A minibinder against a DUF222 domain-containing protein from Euzebya

A tryptophan with an arginine one helical turn to either side is the landmark of this site. It belongs to the target, a DUF222 domain-containing protein from Euzebya, shown here as what may be a single domain. The binder has 63 residues and lays two helices against a mostly helical surface. All structures and outcomes described here are computed, with each design judged at its predicted interface, and none is measured.

Target sequence: MHDAKGNAVTIDLTEDTTHRRFGAATLPVGRRAQLIALQQQLEWCEQAVIRTQRDADRAMRNSDLPDAERWQAVQRLRALSWKVCREVLPLISRVPPGLRDHDAFRGVEEAGHSLRRRTEDAMRDNANYAVDLVNAANDRTPVRW

Starting binder sequence: DEIKEFLKELLHFIKEQLPEVKRILKKAKKAPGSPEEKEMIKSFEENIKEAKEIIKDLEEMLN

Folding the sequences together gives this model.
Amino acid sequence: MHDAKGNAVTIDLTEDTTHRRFGAATLPVGRRAQLIALQQQLEWCEQAVIRTQRDADRAMRNSDLPDAERWQAVQRLRALSWKVCREVLPLISRVPPGLRDHDAFRGVEEAGHSLRRRTEDAMRDNANYAVDLVNAANDRTPVRW
Amino acid sequence: DEIKEFLKELLHFIKEQLPEVKRILKKAKKAPGSPEEKEMIKSFEENIKEAKEIIKDLEEMLN
Repeated sequence: MHDAKGNAVTIDLTEDTTHRRFGAATLPVGRRAQLIALQQQLEWCEQAVIRTQRDADRAMRNSDLPDAERWQAVQRLRALSWKVCREVLPLISRVPPGLRDHDAFRGVEEAGHSLRRRTEDAMRDNANYAVDLVNAANDRTPVRW
Repeated sequence: DEIKEFLKELLHFIKEQLPEVKRILKKAKKAPGSPEEKEMIKSFEENIKEAKEIIKDLEEMLN
């Protein structure tokens, strides 16, 4: 189903892609399918981080954009990046040891490393954007005599 | 092993980012201005709280 707001829903990690849904599967069905689903979740999160990072960079480069919209873009990237670190990347540690020898687990590992590196890069960019916005706000608001 | 190293790298990165967020927050609080800046301060305070929770969770996973 397509969300009318589009952007915000792409980062909702609590629906079909969370560890709760993955870990709650009690039927003896497809260990490979469970690993592929986790890999897809990691890949979808990475695409969301890439899009949100690009949106923040675009907002920062747009000289005509109001600061409030720049802050919104920066804060969306921060919220997504922290949610990935808190809720998504740790799911890899919850894969049972018996599944870690499965050949499909390599895809999970590769997607996990890719997502981690992307998220780290996004968080570094986000910190730099926040500094730039704070500095710009201080220059426009003469709070010193 | 590989998963522990993965989690260690993530933990290390989050611990490095936390002082940077606190430094930015301090700078923003010295010159509070527009409603947008006040909203940003609240968001950063919330992120610091969440970062501490993530660090705690990751440390438990590693031990």

The tryptophan is target W82, flanked by R78 and R86. The binder's first helix runs from target R100 and F105, past L89 and M123, to V134. Its second helix lies along target W71, R78, W82 and R86. Each round makes one or more replacements in the running best, which at first is the starting design.

Round 1 makes the replacement E53Y in the second helix, and the variant ranks lower than the start. Binder E53 forms a salt bridge with target R86, which a neutral tyrosine cannot keep. Losing the charge pair is a plausible cause, but the model cannot place this variant reliably, so the tyrosine's contacts are unknown.

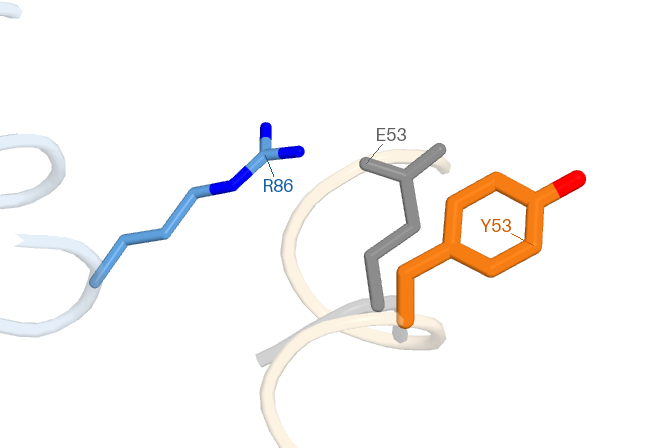
E53Y beside target R86, with the variant laid onto the earlier design's pose; in the close-ups the old side chain is gray, the new one orange and target residues blue. The close-ups each come from a single predicted structure, whose polar contacts are dashed; some don't hold up in repeat predictions, and the text doesn't count them.

Round 2 combines F13E, M40A and N47W, and the result is less likely to bind, by the model. In the start, binder F13 lies against target E120, M123 and R124, M40 against target W71, and N47 against target R78. The replacements put an acid near an acid, shorten a hydrophobic side chain and add bulk beside an arginine. Any of these could hurt, and no dependable pose is available to separate them.

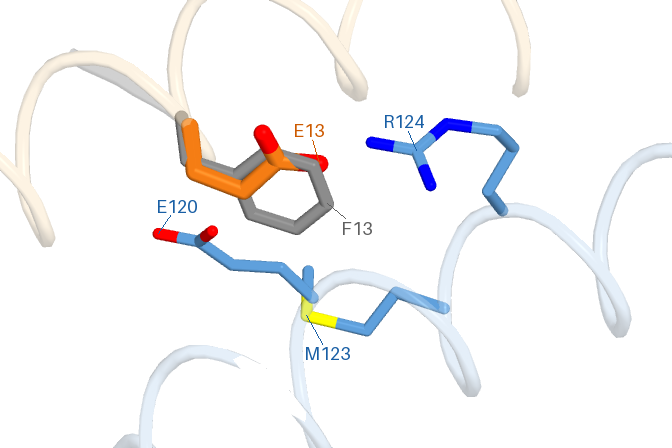
F13E with target E120, M123 and R124.

Round 3 pairs F13Y with M40S and is predicted to be very damaging. Tyrosine keeps the ring at binder position 13 but adds a hydroxyl, while serine removes most of the side chain that meets target W71. The variant's placement is uncertain, and neither replacement can be blamed individually.

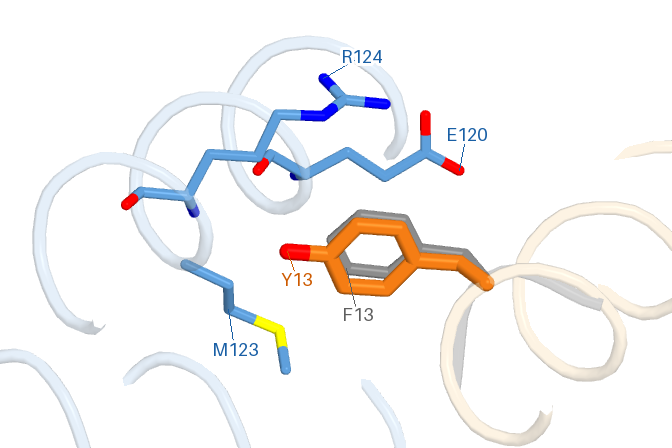
F13Y with target E120, M123 and R124, the variant laid onto the earlier design's pose.

In round 4, F13I alone ranks far lower. Again there is no trustworthy pose, but this time the loss belongs to one position. Isoleucine is hydrophobic too, so that property is apparently not enough. A flat phenyl ring probably covers target M123 and the aliphatic stems of E120 and R124 in a way that a shorter, branched side chain cannot.

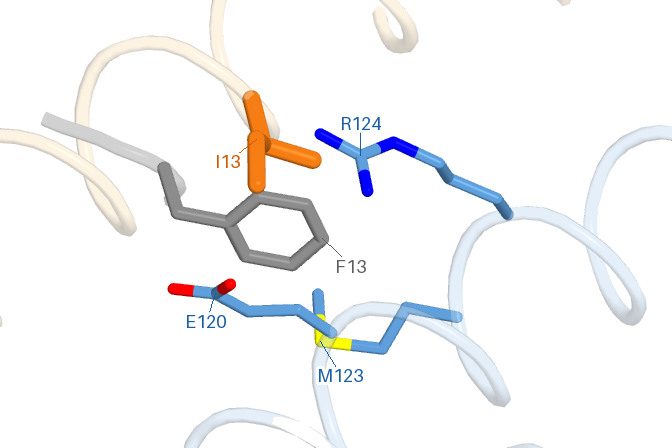
F13I with target E120, M123 and R124.

Round 5 tries L10N, which is predicted to bind much more weakly. Binder L10, in the first helix, rests on target C85 and L89. Asparagine is close to leucine in size, but these nonpolar neighbours offer its amide little to pair with. That mismatch is the likely cause, though the model finds no convincing arrangement for the variant.

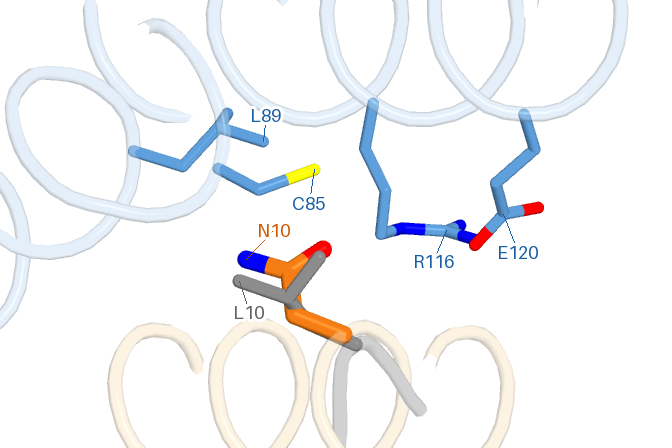
L10N with target C85, L89, R116 and E120, the variant laid onto the earlier design's pose.

Round 6 brings F6T, F13S and A28W together, and the design is predicted to bind worse. Binder F6 sits among target L89, I92, G112, H113 and R116, and A28 lies against target V134. Two aromatic rings give way to small polar groups, and a large ring appears where a methyl group made the contact. With the pose unresolved, the share of each is unknown. The starting design remains the running best.

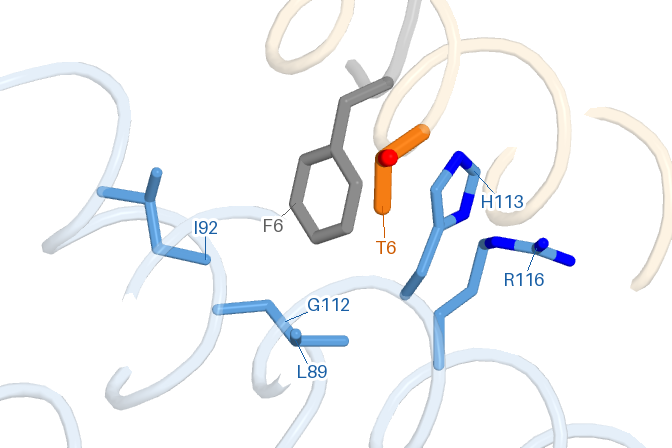
F6T with target L89, I92, G112, H113 and R116.

With E2K and I3V, round 7 ranks far higher. Binder E2 sat close to the like charge of target E109, and K2 now lies against that residue with the opposite charge. V3 keeps the contacts that I3 made with target S93, R100 and F105. Elsewhere, binder D1 gains a salt bridge with target R100, and binder S43 a hydrogen bond to target R78. Relief of repulsion is an appealing explanation, but neither replacement is tested alone. Both are carried forward in the new running best.

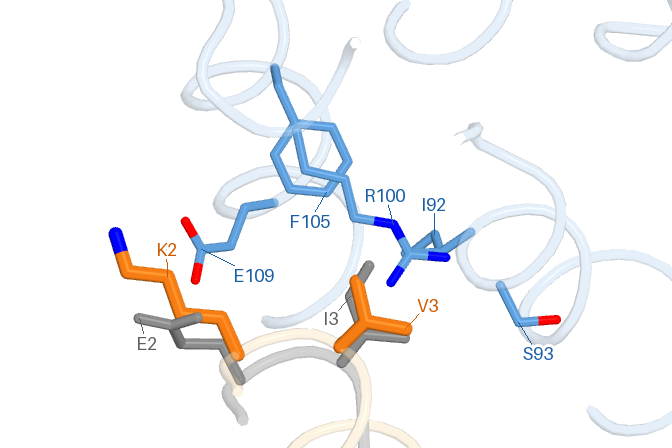
I3V and E2K with target I92, S93, R100, F105 and E109.

Round 8 introduces F6W, and the model finds the variant much less likely to bind. The tryptophan still meets target L89, I92 and G112, but loses the phenylalanine's contacts with H113 and R116. Binder V3 also leaves target F105, although K2 gains a salt bridge with target E109. The larger ring seems to fit this hollow poorly and to disturb the nearby end of the helix.

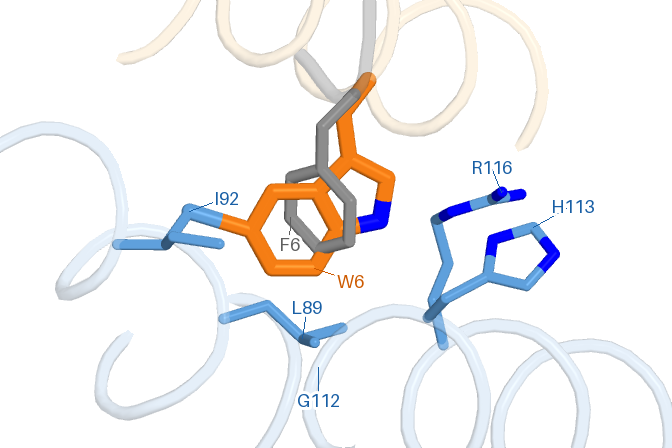
F6W with target L89, I92, G112, H113 and R116.

In round 9, K27M, near the end of the first helix, is predicted to be advantageous. The lysine lay against target V134 and made a hydrogen bond to N135, and methionine keeps only the V134 contact. Binder K2 gains a salt bridge with target E109, and binder E37 comes against target A137. An uncharged, nonpolar chain may suit the valine well enough to outweigh the lost bond. This variant becomes the running best.

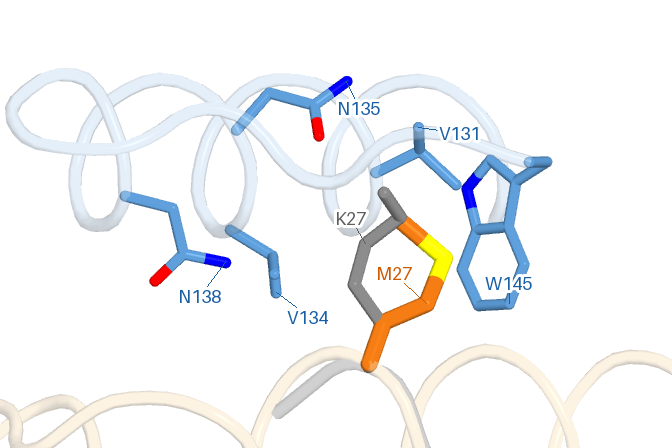
K27M with target V131, V134, N135, N138 and W145.

Round 10 makes the replacement V3A, which is predicted to bind far worse. In the running best, binder V3 touches target I92, S93, R100 and F105. Alanine retains S93 and R100 but falls short of the hydrophobic I92 and F105, and a new contact between binder L7 and target P90 does not compensate. Since isoleucine and valine both reach F105, the position appears to need more nonpolar bulk than a methyl group.

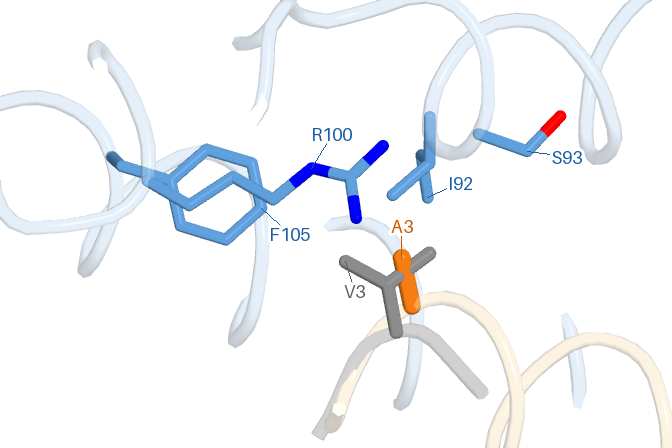
V3A with target I92, S93, R100 and F105.

Round 11 tests I14Q, and the design ranks much lower. Binder I14 sits against target W82 and C85, whereas glutamine only grazes them. Nearby contacts go too: binder L10 leaves target C85, Q17 leaves target W82, and V3 leaves target I92. Binder L10 does gain target R116, and N47 a hydrogen bond to target R78. As at position 10, a polar amide seems a poor match for the nonpolar middle of the site.

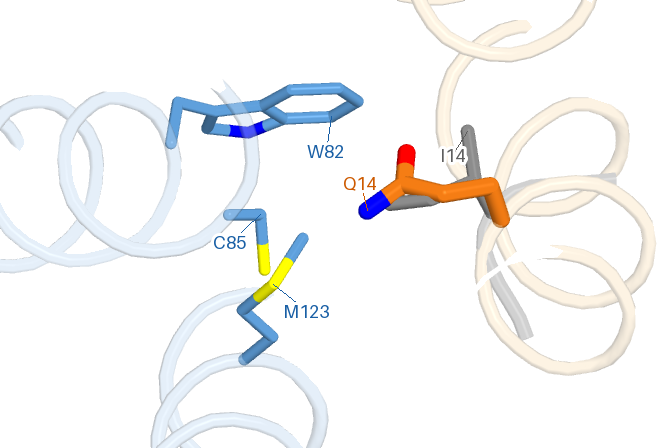
I14Q with target W82, C85 and M123.

The replacement in round 12 is L7F, predicted to bind more tightly. Leucine touched only target S93, while phenylalanine spreads across L89, P90, I92 and S93. Binder L10 trades target C85 for R116, and target S93 loses binder V3 but gains binder M61. The ring probably helps by covering hydrophobic surface that the leucine left unused. F7 joins the running best.

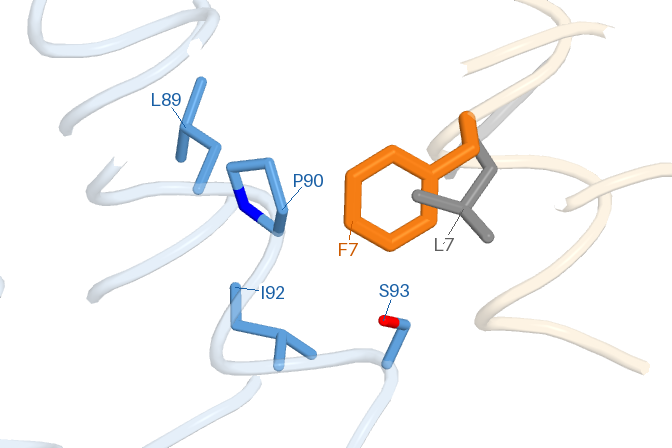
L7F with target L89, P90, I92 and S93.

Round 13 joins E9R with Q17N and is predicted to be strongly damaging. Binder E9 formed a salt bridge with target R116, and R9 keeps touching that residue but sets positive charge against positive charge. Binder Q17 lay on target W82, while the shorter asparagine just brushes W82 and M123. Binder F44 gains a contact with target R78. Both the repulsion and the shortened reach could contribute, and this round cannot tell them apart.

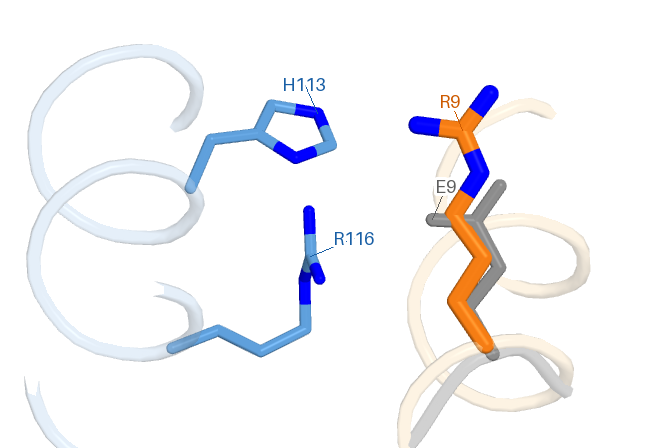
E9R with target H113 and R116.

In round 14, M40Y ranks lower. Binder M40, in the second helix, touches target W71 and V134. Tyrosine keeps W71, gives up V134, and adds V74, Q75, R78 and A130. Binder D1 pairs with target R100 and E37 meets target W71, but S43 loses its hydrogen bond to target Q75 and F44 loses W71. The rigid ring may displace its neighbours where a flexible methionine fits among them, so a wider footprint need not be a gain.

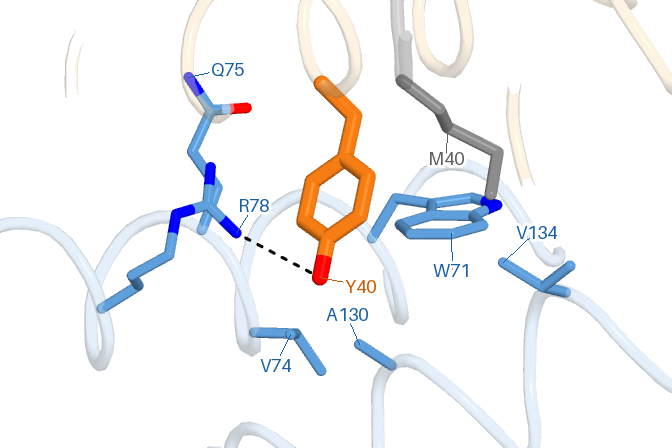
M40Y with target W71, V74, Q75, R78, A130 and V134.

Round 15 combines V21L, F44Y and E50I, and the variant is more likely to bind, by the model. Binder V21 scarcely reached target W82, and the longer leucine settles against it. F44 touched target W71, A130 and V134, whereas Y44 lies against R78. E50 had a salt bridge with target R78 and a contact with W82, and I50 instead rests on R86. Elsewhere, binder M27 gains target V131, E36 and E37 gain target W71, and A28 loses target V134. Added nonpolar contact may offset the lost salt bridge, but no single replacement can take the credit. All three enter the running best.

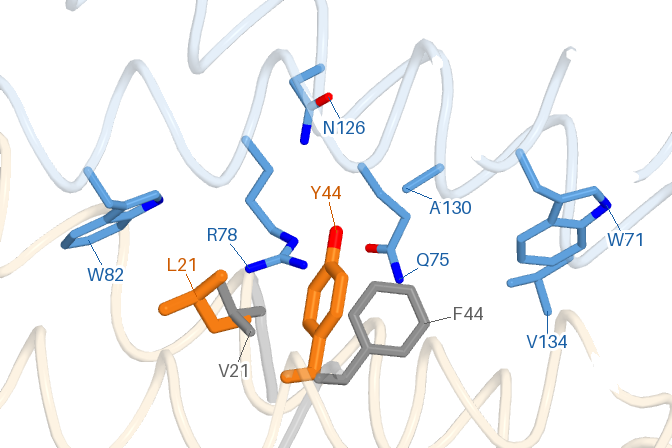
F44Y and V21L with target W71, Q75, R78, W82, N126, A130 and V134.

Round 16 makes P32A in the loop between the binder's helices, and it is predicted to be tolerated, ranking about the same. Proline lies against target T141, while alanine only skims N138 and T141. This peripheral contact appears to matter little, and the running best keeps its proline.

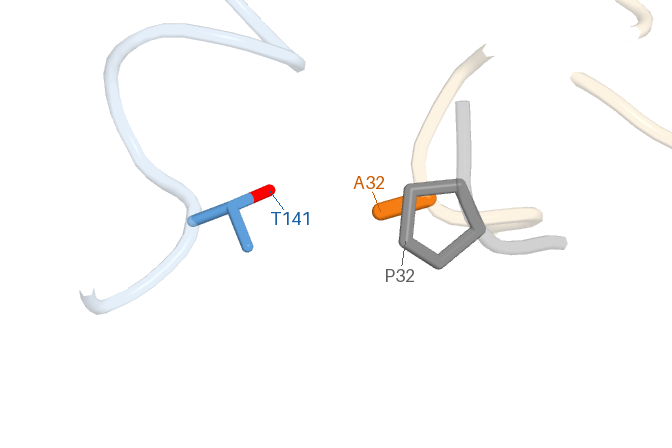
P32A with target T141.

The best design overall is the one from round 15, carrying E2K, I3V, L7F, V21L, K27M, F44Y and E50I. It ranks far higher than the start, and the model is confident of its interface.

Final binder sequence: DKVKEFFKELLHFIKEQLPELKRILKMAKKAPGSPEEKEMIKSYEENIKIAKEIIKDLEEMLN

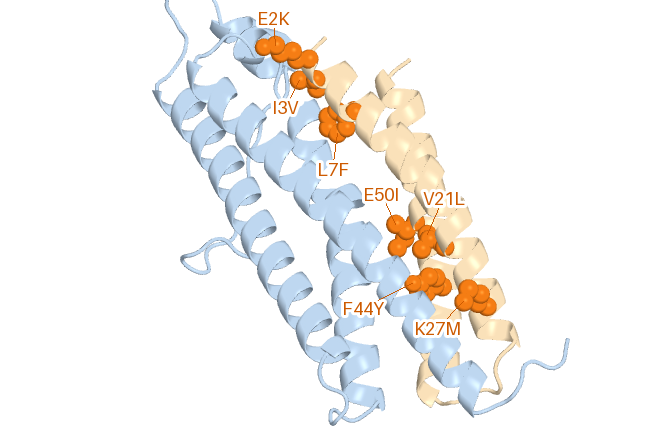
The whole final complex, with the target pale blue, the binder pale orange and the side chains that differ from the start as orange spheres.

The predictions favor a continuous hydrophobic face on the binder's first helix. They prefer a branched side chain such as valine at position 3, reaching target F105, and phenylalanine at 6, 7 and 13, against target H113, P90 and M123 respectively. Binder L10 and I14 supply aliphatic contact with target L89, C85 and W82, and methionine at 27 suits target V134. In the best design, W82 is also surrounded by binder Q17, L21, N47, A51 and I54, while the flexible M40 meets target W71. Y44 and I50, like L21, are supported only as part of a group.

At the edges, the predictions favor acids at binder positions 9 and 53, facing target R116 and R86, and lysine over glutamate at position 2, near target E109. The evidence at 2 and 9 comes from paired replacements, and K2 makes no clear contact in the final model. The changes to avoid, by the model, are polar amides at binder positions 10 and 14, alanine at 3, loss of the phenylalanine at 13, larger rings at 6 or 40, and probably any charge placed beside a like charge on the target.